# A tyrosine between two helices: binding ribosome-binding factor A

The most distinctive feature of this site is a tyrosine in a helix of the target, a residue that offers both a flat aromatic ring and a polar hydroxyl group. The target is ribosome-binding factor A, a bacterial protein that helps the small ribosomal subunit mature. Every structure and every binding effect described here is computed, not measured.

Target sequence: MSRQDKVAEAIRQEVSIIIHDKLKDPRVGFVTITNVEITHDLRFAKIFFSVLGNEEAYTKTKLALDSSLGFIRKLTAQRLNLRFAPEIAFYEDRSSEYSVRIEEILNQIKEHNEQDEPKKSRRSDKKT

Starting binder: SEEEEQRRFFEEALDKAEEFLKRLKAWKKRGGASKKERRNLKKEIEKVEKEVREKERKAHNKPPTFQHILQLLELLKQQ

The tyrosine is Tyr98 of the target. Around it lie charged neighbours, Glu97 and Arg101, and further along the helices comes a greasy stretch formed by Ile102, Ile105, Leu106 and Ile109, ending near His112. The binder is a small protein of three helices. Helix 1 and helix 3 face the target, while helix 2 mostly stays out of contact. Each step below changes the best design so far, called the parent.

## Tyr98 and the tail of helix 3

The first step combines Phe10Met + Lys42Arg + Thr65Leu. In the parent, Phe10 of helix 1 lies against the target's Tyr98. Thr65, near the start of helix 3, also touches Tyr98 and hydrogen-bonds to the target's Ser96. Lys42, in helix 2, has no steady contact with the target. The combination is predicted to impair binding, and the parent stays. The model gives no reliable placement for the new side chains. Leucine has no group to replace threonine's hydrogen bond, but with three mutations made together, the weight of that loss is unknown.

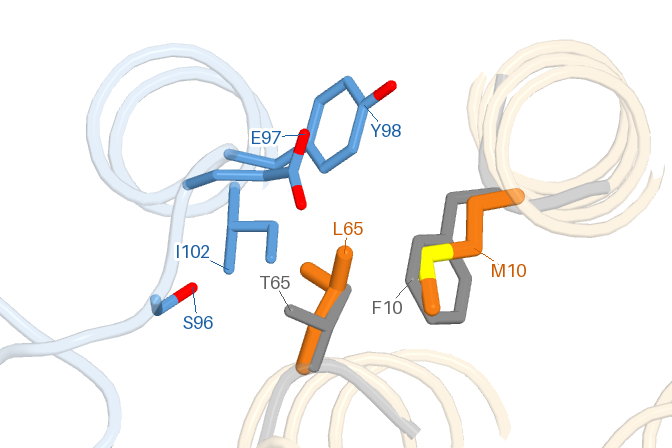
Phe10Met and Thr65Leu near the target's Ser96, Glu97, Tyr98 and Ile102, with the old side chains in gray, the new ones in orange and the target's residues in blue. These views use one predicted model apiece and draw its polar contacts as dashes; the description keeps to bonds found in a majority of the models.

The next step is a single mutation, Leu76Pro. Leu76 sits close to the end of helix 3, where it rests on the target's Ile109. The change is predicted to be severely damaging, so the parent is kept. No trustworthy contacts can be read for the proline. The likely reason is that proline disrupts the regular hydrogen bonding of a helix, in addition to removing the leucine side chain.

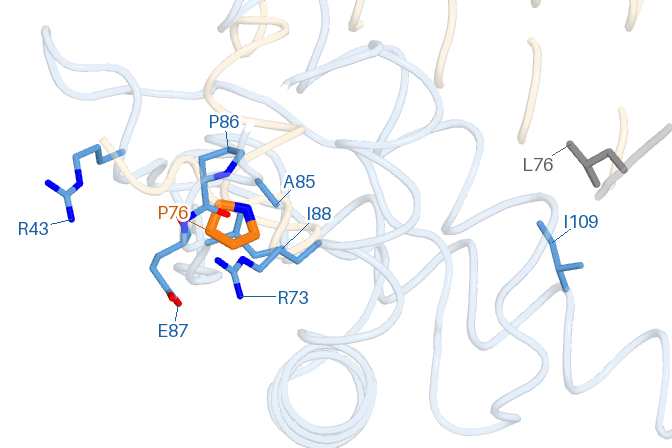
Leu76Pro, laid onto the earlier design's pose, with the target's Ile109 and nearby residues, including Arg43, Arg73 and Ile88.

One position earlier, Leu75Phe is tested alone. Leu75 nestles against Phe30 and Ile109 of the target. This mutation is predicted to be harmful, and the parent remains unchanged. Where the new ring would settle is uncertain; phenylalanine is bulkier than leucine, and probably fits less well here.

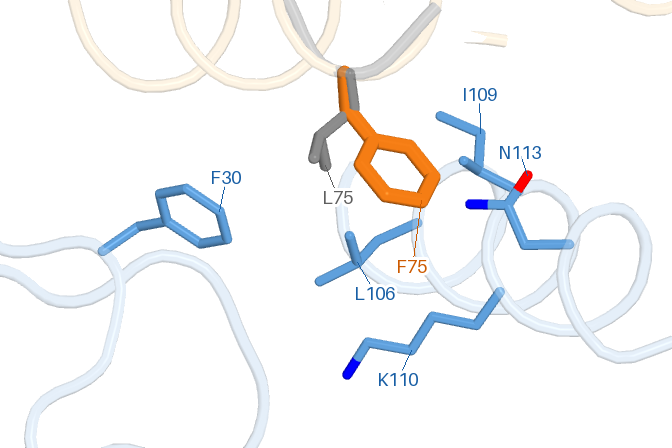
Leu75Phe, laid onto the earlier design's pose, beside the target's Phe30, Leu106, Ile109, Lys110 and Asn113.

## The histidine edge and the middle of helix 3

Attention moves to the far end of helix 1 with Lys28Asp + Arg38Lys + Thr65Leu. The side chain of Lys28 hydrogen-bonds to the backbone of the target's His112 and packs against His112 and Gln115. Arg38, in helix 2, makes no lasting contact, and Thr65 has the Ser96 and Tyr98 contacts already described. Together the three are predicted to weaken binding, and the parent holds its place. The new contacts cannot be resolved, and nothing in the old ones shows which mutation is responsible.

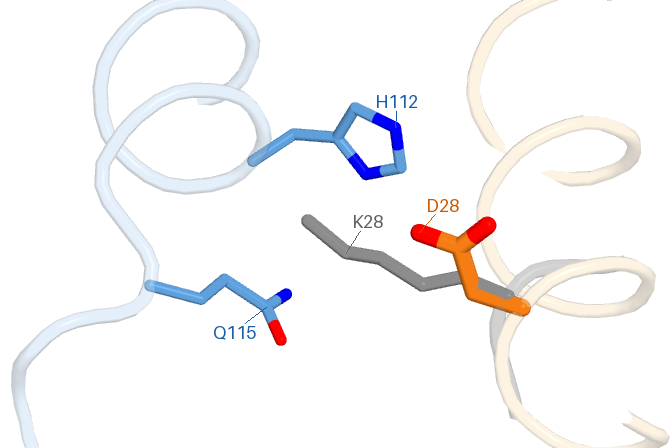
Lys28Asp, laid onto the earlier design's pose, with the target's His112 and Gln115.

Phe10Met + Lys28Asp + His68Met follows. Two of these positions are familiar: Phe10 against Tyr98, and Lys28 at His112. His68, in helix 3, hydrogen-bonds to the target's Ser50 and packs on its Leu52 and Ile102. This set is predicted to be damaging, and the parent is retained. The pose is too uncertain to show new contacts. Methionine suits greasy neighbours but cannot replace histidine's hydrogen bond, so its share in the result is unclear.

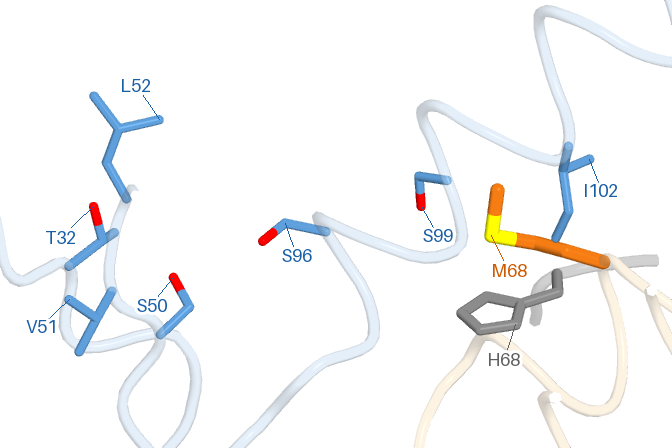
His68Met near the target's Ser50, Leu52, Ser96, Ser99 and Ile102.

A different replacement for His68 comes in Leu24Ile + Pro64Thr + His68Arg. Leu24 of helix 1 only grazes the target's His112, while Pro64, at the beginning of helix 3, packs on Ser50. The combination is predicted to impair binding, leaving the parent as it was. Its side chains have no dependable modelled positions. Arginine would bring a full positive charge towards the nonpolar Leu52 and Ile102, a possible cost, though the other two mutations may contribute.

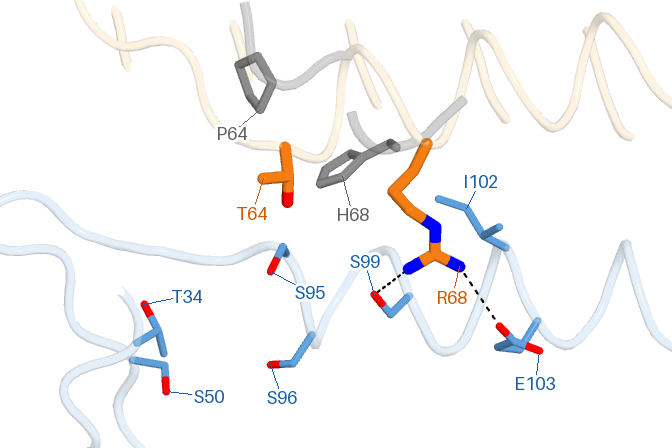
Pro64Thr and His68Arg near the target's Ser50, Ser95, Ser96, Ile102 and Glu103.

The step after that joins Lys29Glu + Pro64Lys + Leu72Phe. Lys29 has no steady partner, and Pro64 again touches Ser50. Leu72 is more deeply engaged: it packs on Leu52, Ile102, Ile105 and Leu106 of the target. The prediction is a large loss of binding, and the parent goes forward unaltered. No new contact can be assigned with confidence. The bulk of phenylalanine among so many neighbours is a plausible cause, but not an isolated one.

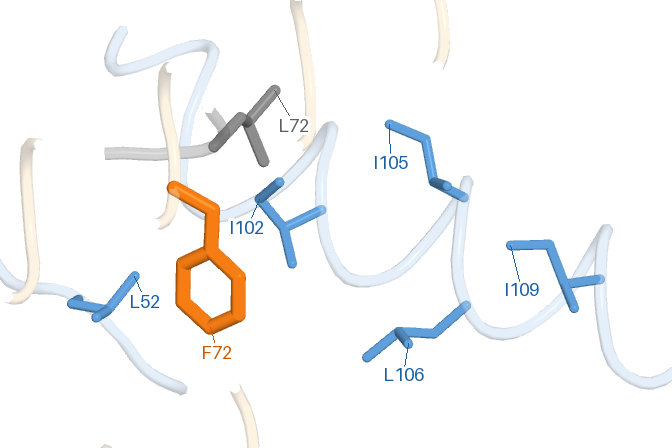
Leu72Phe among the target's Leu52, Ile102, Ile105, Leu106 and Ile109.

Asp15Glu + Leu24His + His68Asn brings in a charged position. Asp15 of helix 1 forms a salt bridge with the target's Arg101; Leu24 and His68 have the roles given above. The trio is predicted to be harmful, so none of it is adopted. The model cannot place the new side chains securely. Glutamate keeps the negative charge, so the charge itself is not lost. Asparagine is smaller than histidine and may cover less of Leu52 and Ile102.

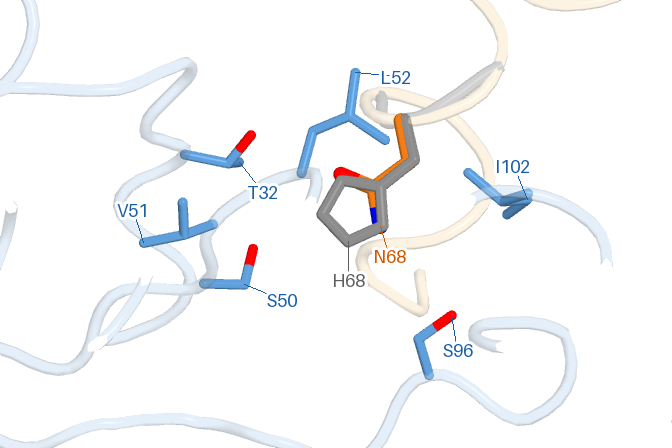
His68Asn, laid onto the earlier design's pose, with the target's Ser50, Leu52, Ser96 and Ile102.

Asp15 changes again in Asp15Tyr + Gln71Asn + Leu76Trp. Besides the salt bridge of Asp15 to Arg101, the parent has Gln71 against the target's Phe30 and Leu76 against Ile109. These mutations together are predicted to weaken binding greatly, and the parent survives. The resulting contacts remain unknown. Tyrosine lacks the negative charge that pairs with Arg101, which probably hurts, but the effects of the three cannot be separated.

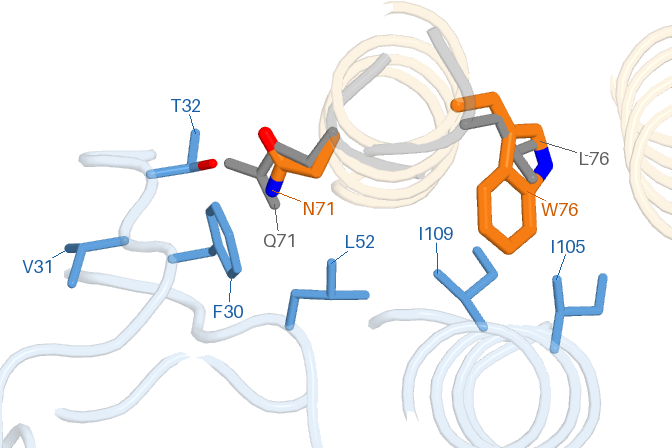
Gln71Asn and Leu76Trp, laid onto the earlier design's pose, near the target's Phe30, Leu52, Ile105 and Ile109.

## Both helices around Tyr98

Arg7Asn + Thr65Leu + His68Met changes both helices at once. Near the start of helix 1, Arg7 forms a salt bridge with the target's Glu97, packs on Tyr98 and hydrogen-bonds to Tyr98 through its own backbone. Thr65 contacts Ser96 and Tyr98, and His68 contacts Ser50, Leu52 and Ile102. The combination is predicted to improve binding, and it becomes the new parent. Asn7 keeps the backbone hydrogen bond and the packing on Tyr98 but loses the salt bridge. Leu65 packs on Ser95 and Tyr98, and Met68 on Ile102. The whole pose shifts: binder residue Glu3 gains a salt bridge with Lys46 and contact with Phe48, while Glu11 loses Tyr98, Leu14 loses Ile105 and Leu21 loses His112. The new charge pairing at Glu3 may help offset these losses; no single mutation can claim the gain.

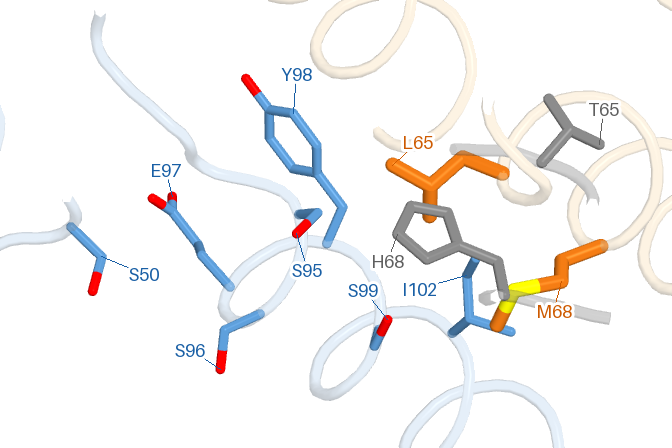
Thr65Leu and His68Met near the target's Ser50, Ser95, Ser96, Tyr98, Ser99 and Ile102.

From this parent comes Asn7Tyr + Leu14Lys + Arg30Tyr. Asn7 has the Tyr98 contacts just described, Leu14 packs on Tyr98, Arg101 and Ile102, and Arg30 has no steady contact. The outcome is predicted to be severely damaging, and the parent is not replaced. The new arrangement is unresolved. Lysine would put a positive charge near the target's own positive Arg101, a likely but unisolated problem.

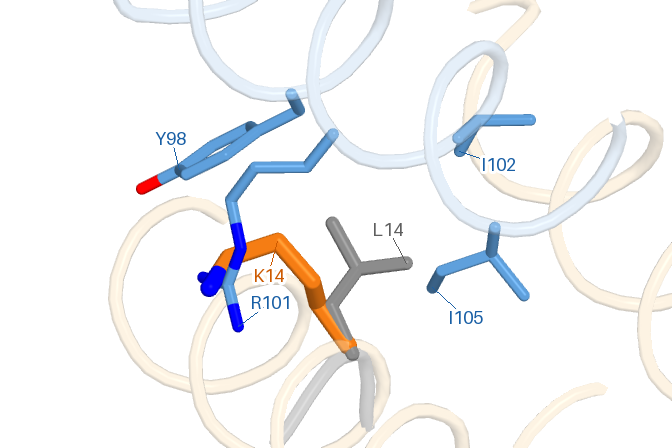
Leu14Lys, laid onto the earlier design's pose, beside the target's Tyr98, Arg101, Ile102 and Ile105.

Phe10Met now appears alone. As before, Phe10 packs on Tyr98. In this parent the mutation is predicted to be advantageous, and it is carried forward. Met10 still packs on Tyr98, binder residue Glu11 regains its packing there and adds a hydrogen bond to the same tyrosine, and Leu65 reaches Ser99. Gln79 loses a hydrogen bond to Asn113. Methionine is more flexible than phenylalanine, which may let its neighbours share Tyr98 more easily.

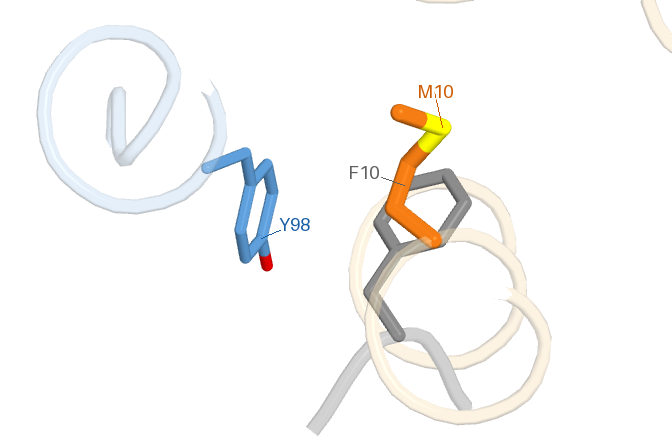
Phe10Met against the target's Tyr98.

## The greasy seam and its charged rim

Ser1Pro + Leu14Tyr + Leu72Ala tests the seam between the two chains. Ser1 merely brushes the target's Tyr91. Leu14 packs on Tyr98, Arg101 and Ile102, and Leu72 on Ile102, Ile105 and Leu106. The set is predicted to impair binding badly, and the parent persists. Its contacts cannot be read reliably. Alanine is much smaller than leucine and probably leaves the greasy surface poorly covered, although Leu14Tyr may share the blame.

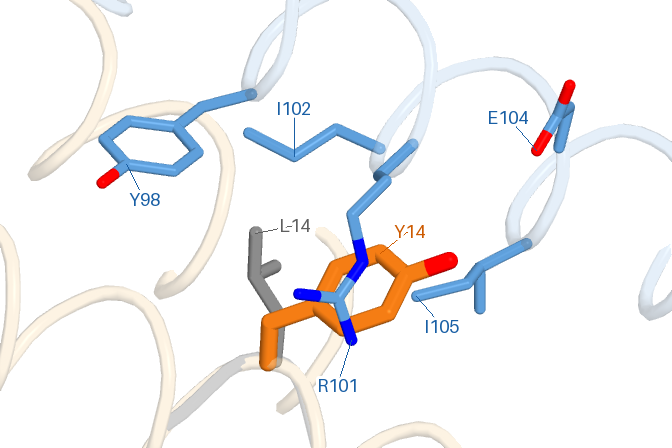
Leu14Tyr, laid onto the earlier design's pose, near the target's Tyr98, Arg101, Ile102, Glu104 and Ile105.

On the same helix, Ser1Gly + Ala17Glu + Glu18Gly alters the rim. Ala17 has only a marginal contact with Ile105, whereas Glu18 packs on Ile105 and forms a salt bridge with Arg101. A large loss of binding is predicted, and the parent stands. No firm new contacts emerge. Glycine has no side chain with which to pair with Arg101, a probable contributor among the three.

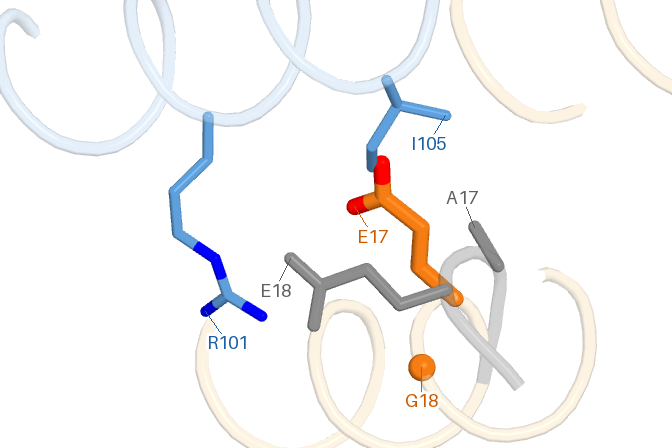
Ala17Glu and Glu18Gly, laid onto the earlier design's pose, with the target's Arg101 and Ile105.

Ser1Asn + Glu11Val + Leu21Ala is next. Ser1 still barely reaches Tyr91, Glu11 packs on and hydrogen-bonds to Tyr98, and Leu21 packs on Gln108 and Ile109. Together they are predicted to be very harmful, and the parent is kept. Here the new contacts are visible. Asn1 has none that lasts, Val11 keeps only its packing on Tyr98, and Ala21 keeps Ile109 but not Gln108. Glu18 gains a hydrogen bond to Gln108 and Gln79 packs on Ile109, but Glu3 loses Lys46 and Phe48. Valine cannot hydrogen-bond through its side chain, which may explain part of the loss.

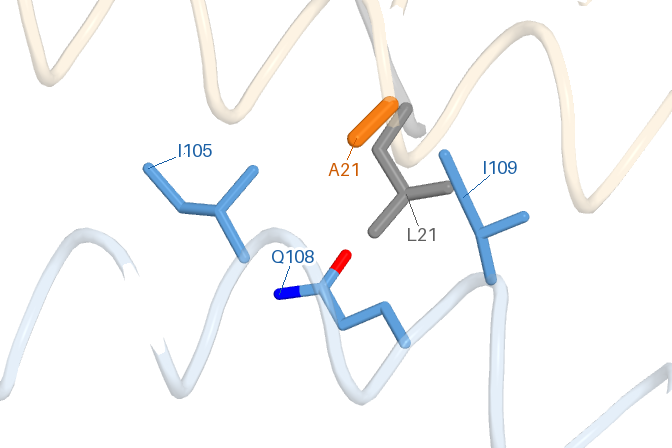
Leu21Ala beside the target's Ile105, Gln108 and Ile109.

The last step is Lys28Asp + Pro63Ser + Pro64Arg. In this parent, the Lys28 side chain hydrogen-bonds to the backbone of His112, packs on His112 and Asp116, and forms a salt bridge with Asp116. Neither proline touches the target steadily. The combination is predicted to strengthen binding, and it is carried forward. Asp28 hydrogen-bonds to His112 and packs on it, but now lies close to the like-charged Asp116. Ser63 and Arg64 make no steady contact. Met68 gains Glu103, and Gln79 gains hydrogen bonds to His112 and Asn113. Those bonds may compensate for the lost salt bridge, but the contacts do not fully explain the gain.

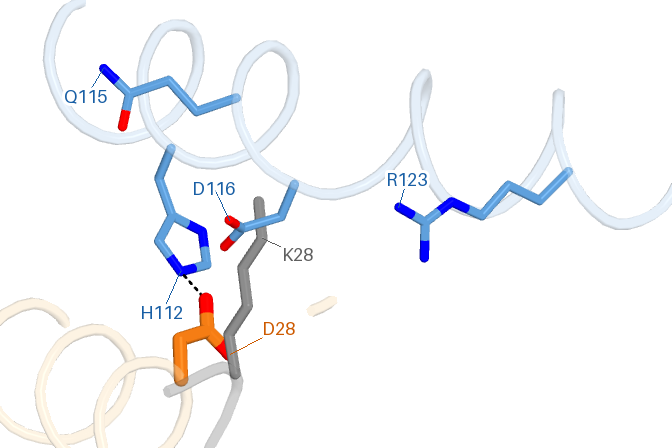
Lys28Asp near the target's His112, Gln115, Asp116 and Arg123.

This last design is the overall best, predicted to bind far better than the start. It carries Arg7Asn, Phe10Met, Lys28Asp, Pro63Ser, Pro64Arg, Thr65Leu and His68Met.

Final binder: SEEEEQNRFMEEALDKAEEFLKRLKAWDKRGGASKKERRNLKKEIEKVEKEVREKERKAHNKSRLFQMILQLLELLKQQ

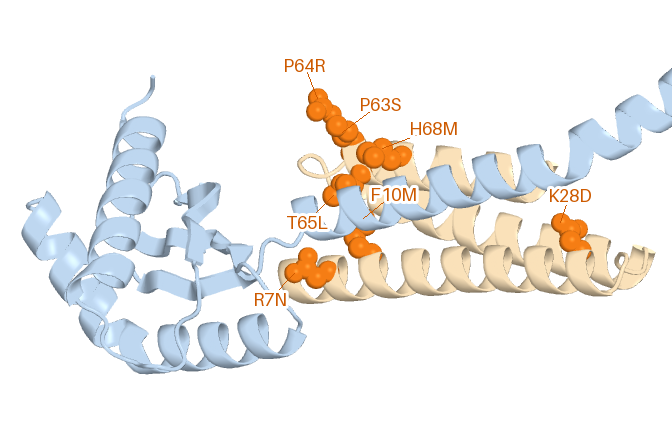
The whole final complex, with the target in pale blue, the binder in pale orange and the side chains that differ from the start as orange spheres.

## What this target wants

The predictions favor a binder that surrounds Tyr98 with mixed chemistry: methionine at 10 and leucine at 65 for packing, and glutamate at 11 for a hydrogen bond. The methionine is supported by a step of its own, but only in the shifted pose; in earlier combinations it accompanied losses, as did Leu65.

Along the seam, leucine at 14, 21, 72, 75 and 76 covers the greasy surface from Ile102 to Ile109. Phenylalanine at 75 and proline at 76 are each predicted to be harmful on their own. Lysine or tyrosine at 14, alanine at 21, and phenylalanine or alanine at 72 appear only in losing combinations, so the case against them is suggestive. At 68, methionine belongs to the best design, yet it also features in one unfavorable set.

Around the seam, the predictions favor negative side chains: aspartate at 15 and glutamate at 18 facing Arg101, and glutamate at 3 facing Lys46. Removing the charge at 15 or 18 coincides with large predicted losses, always alongside other mutations. Near His112, position 28 remains open: aspartate occurs in both better and worse combinations, and its closeness to Asp116 is a reason for caution.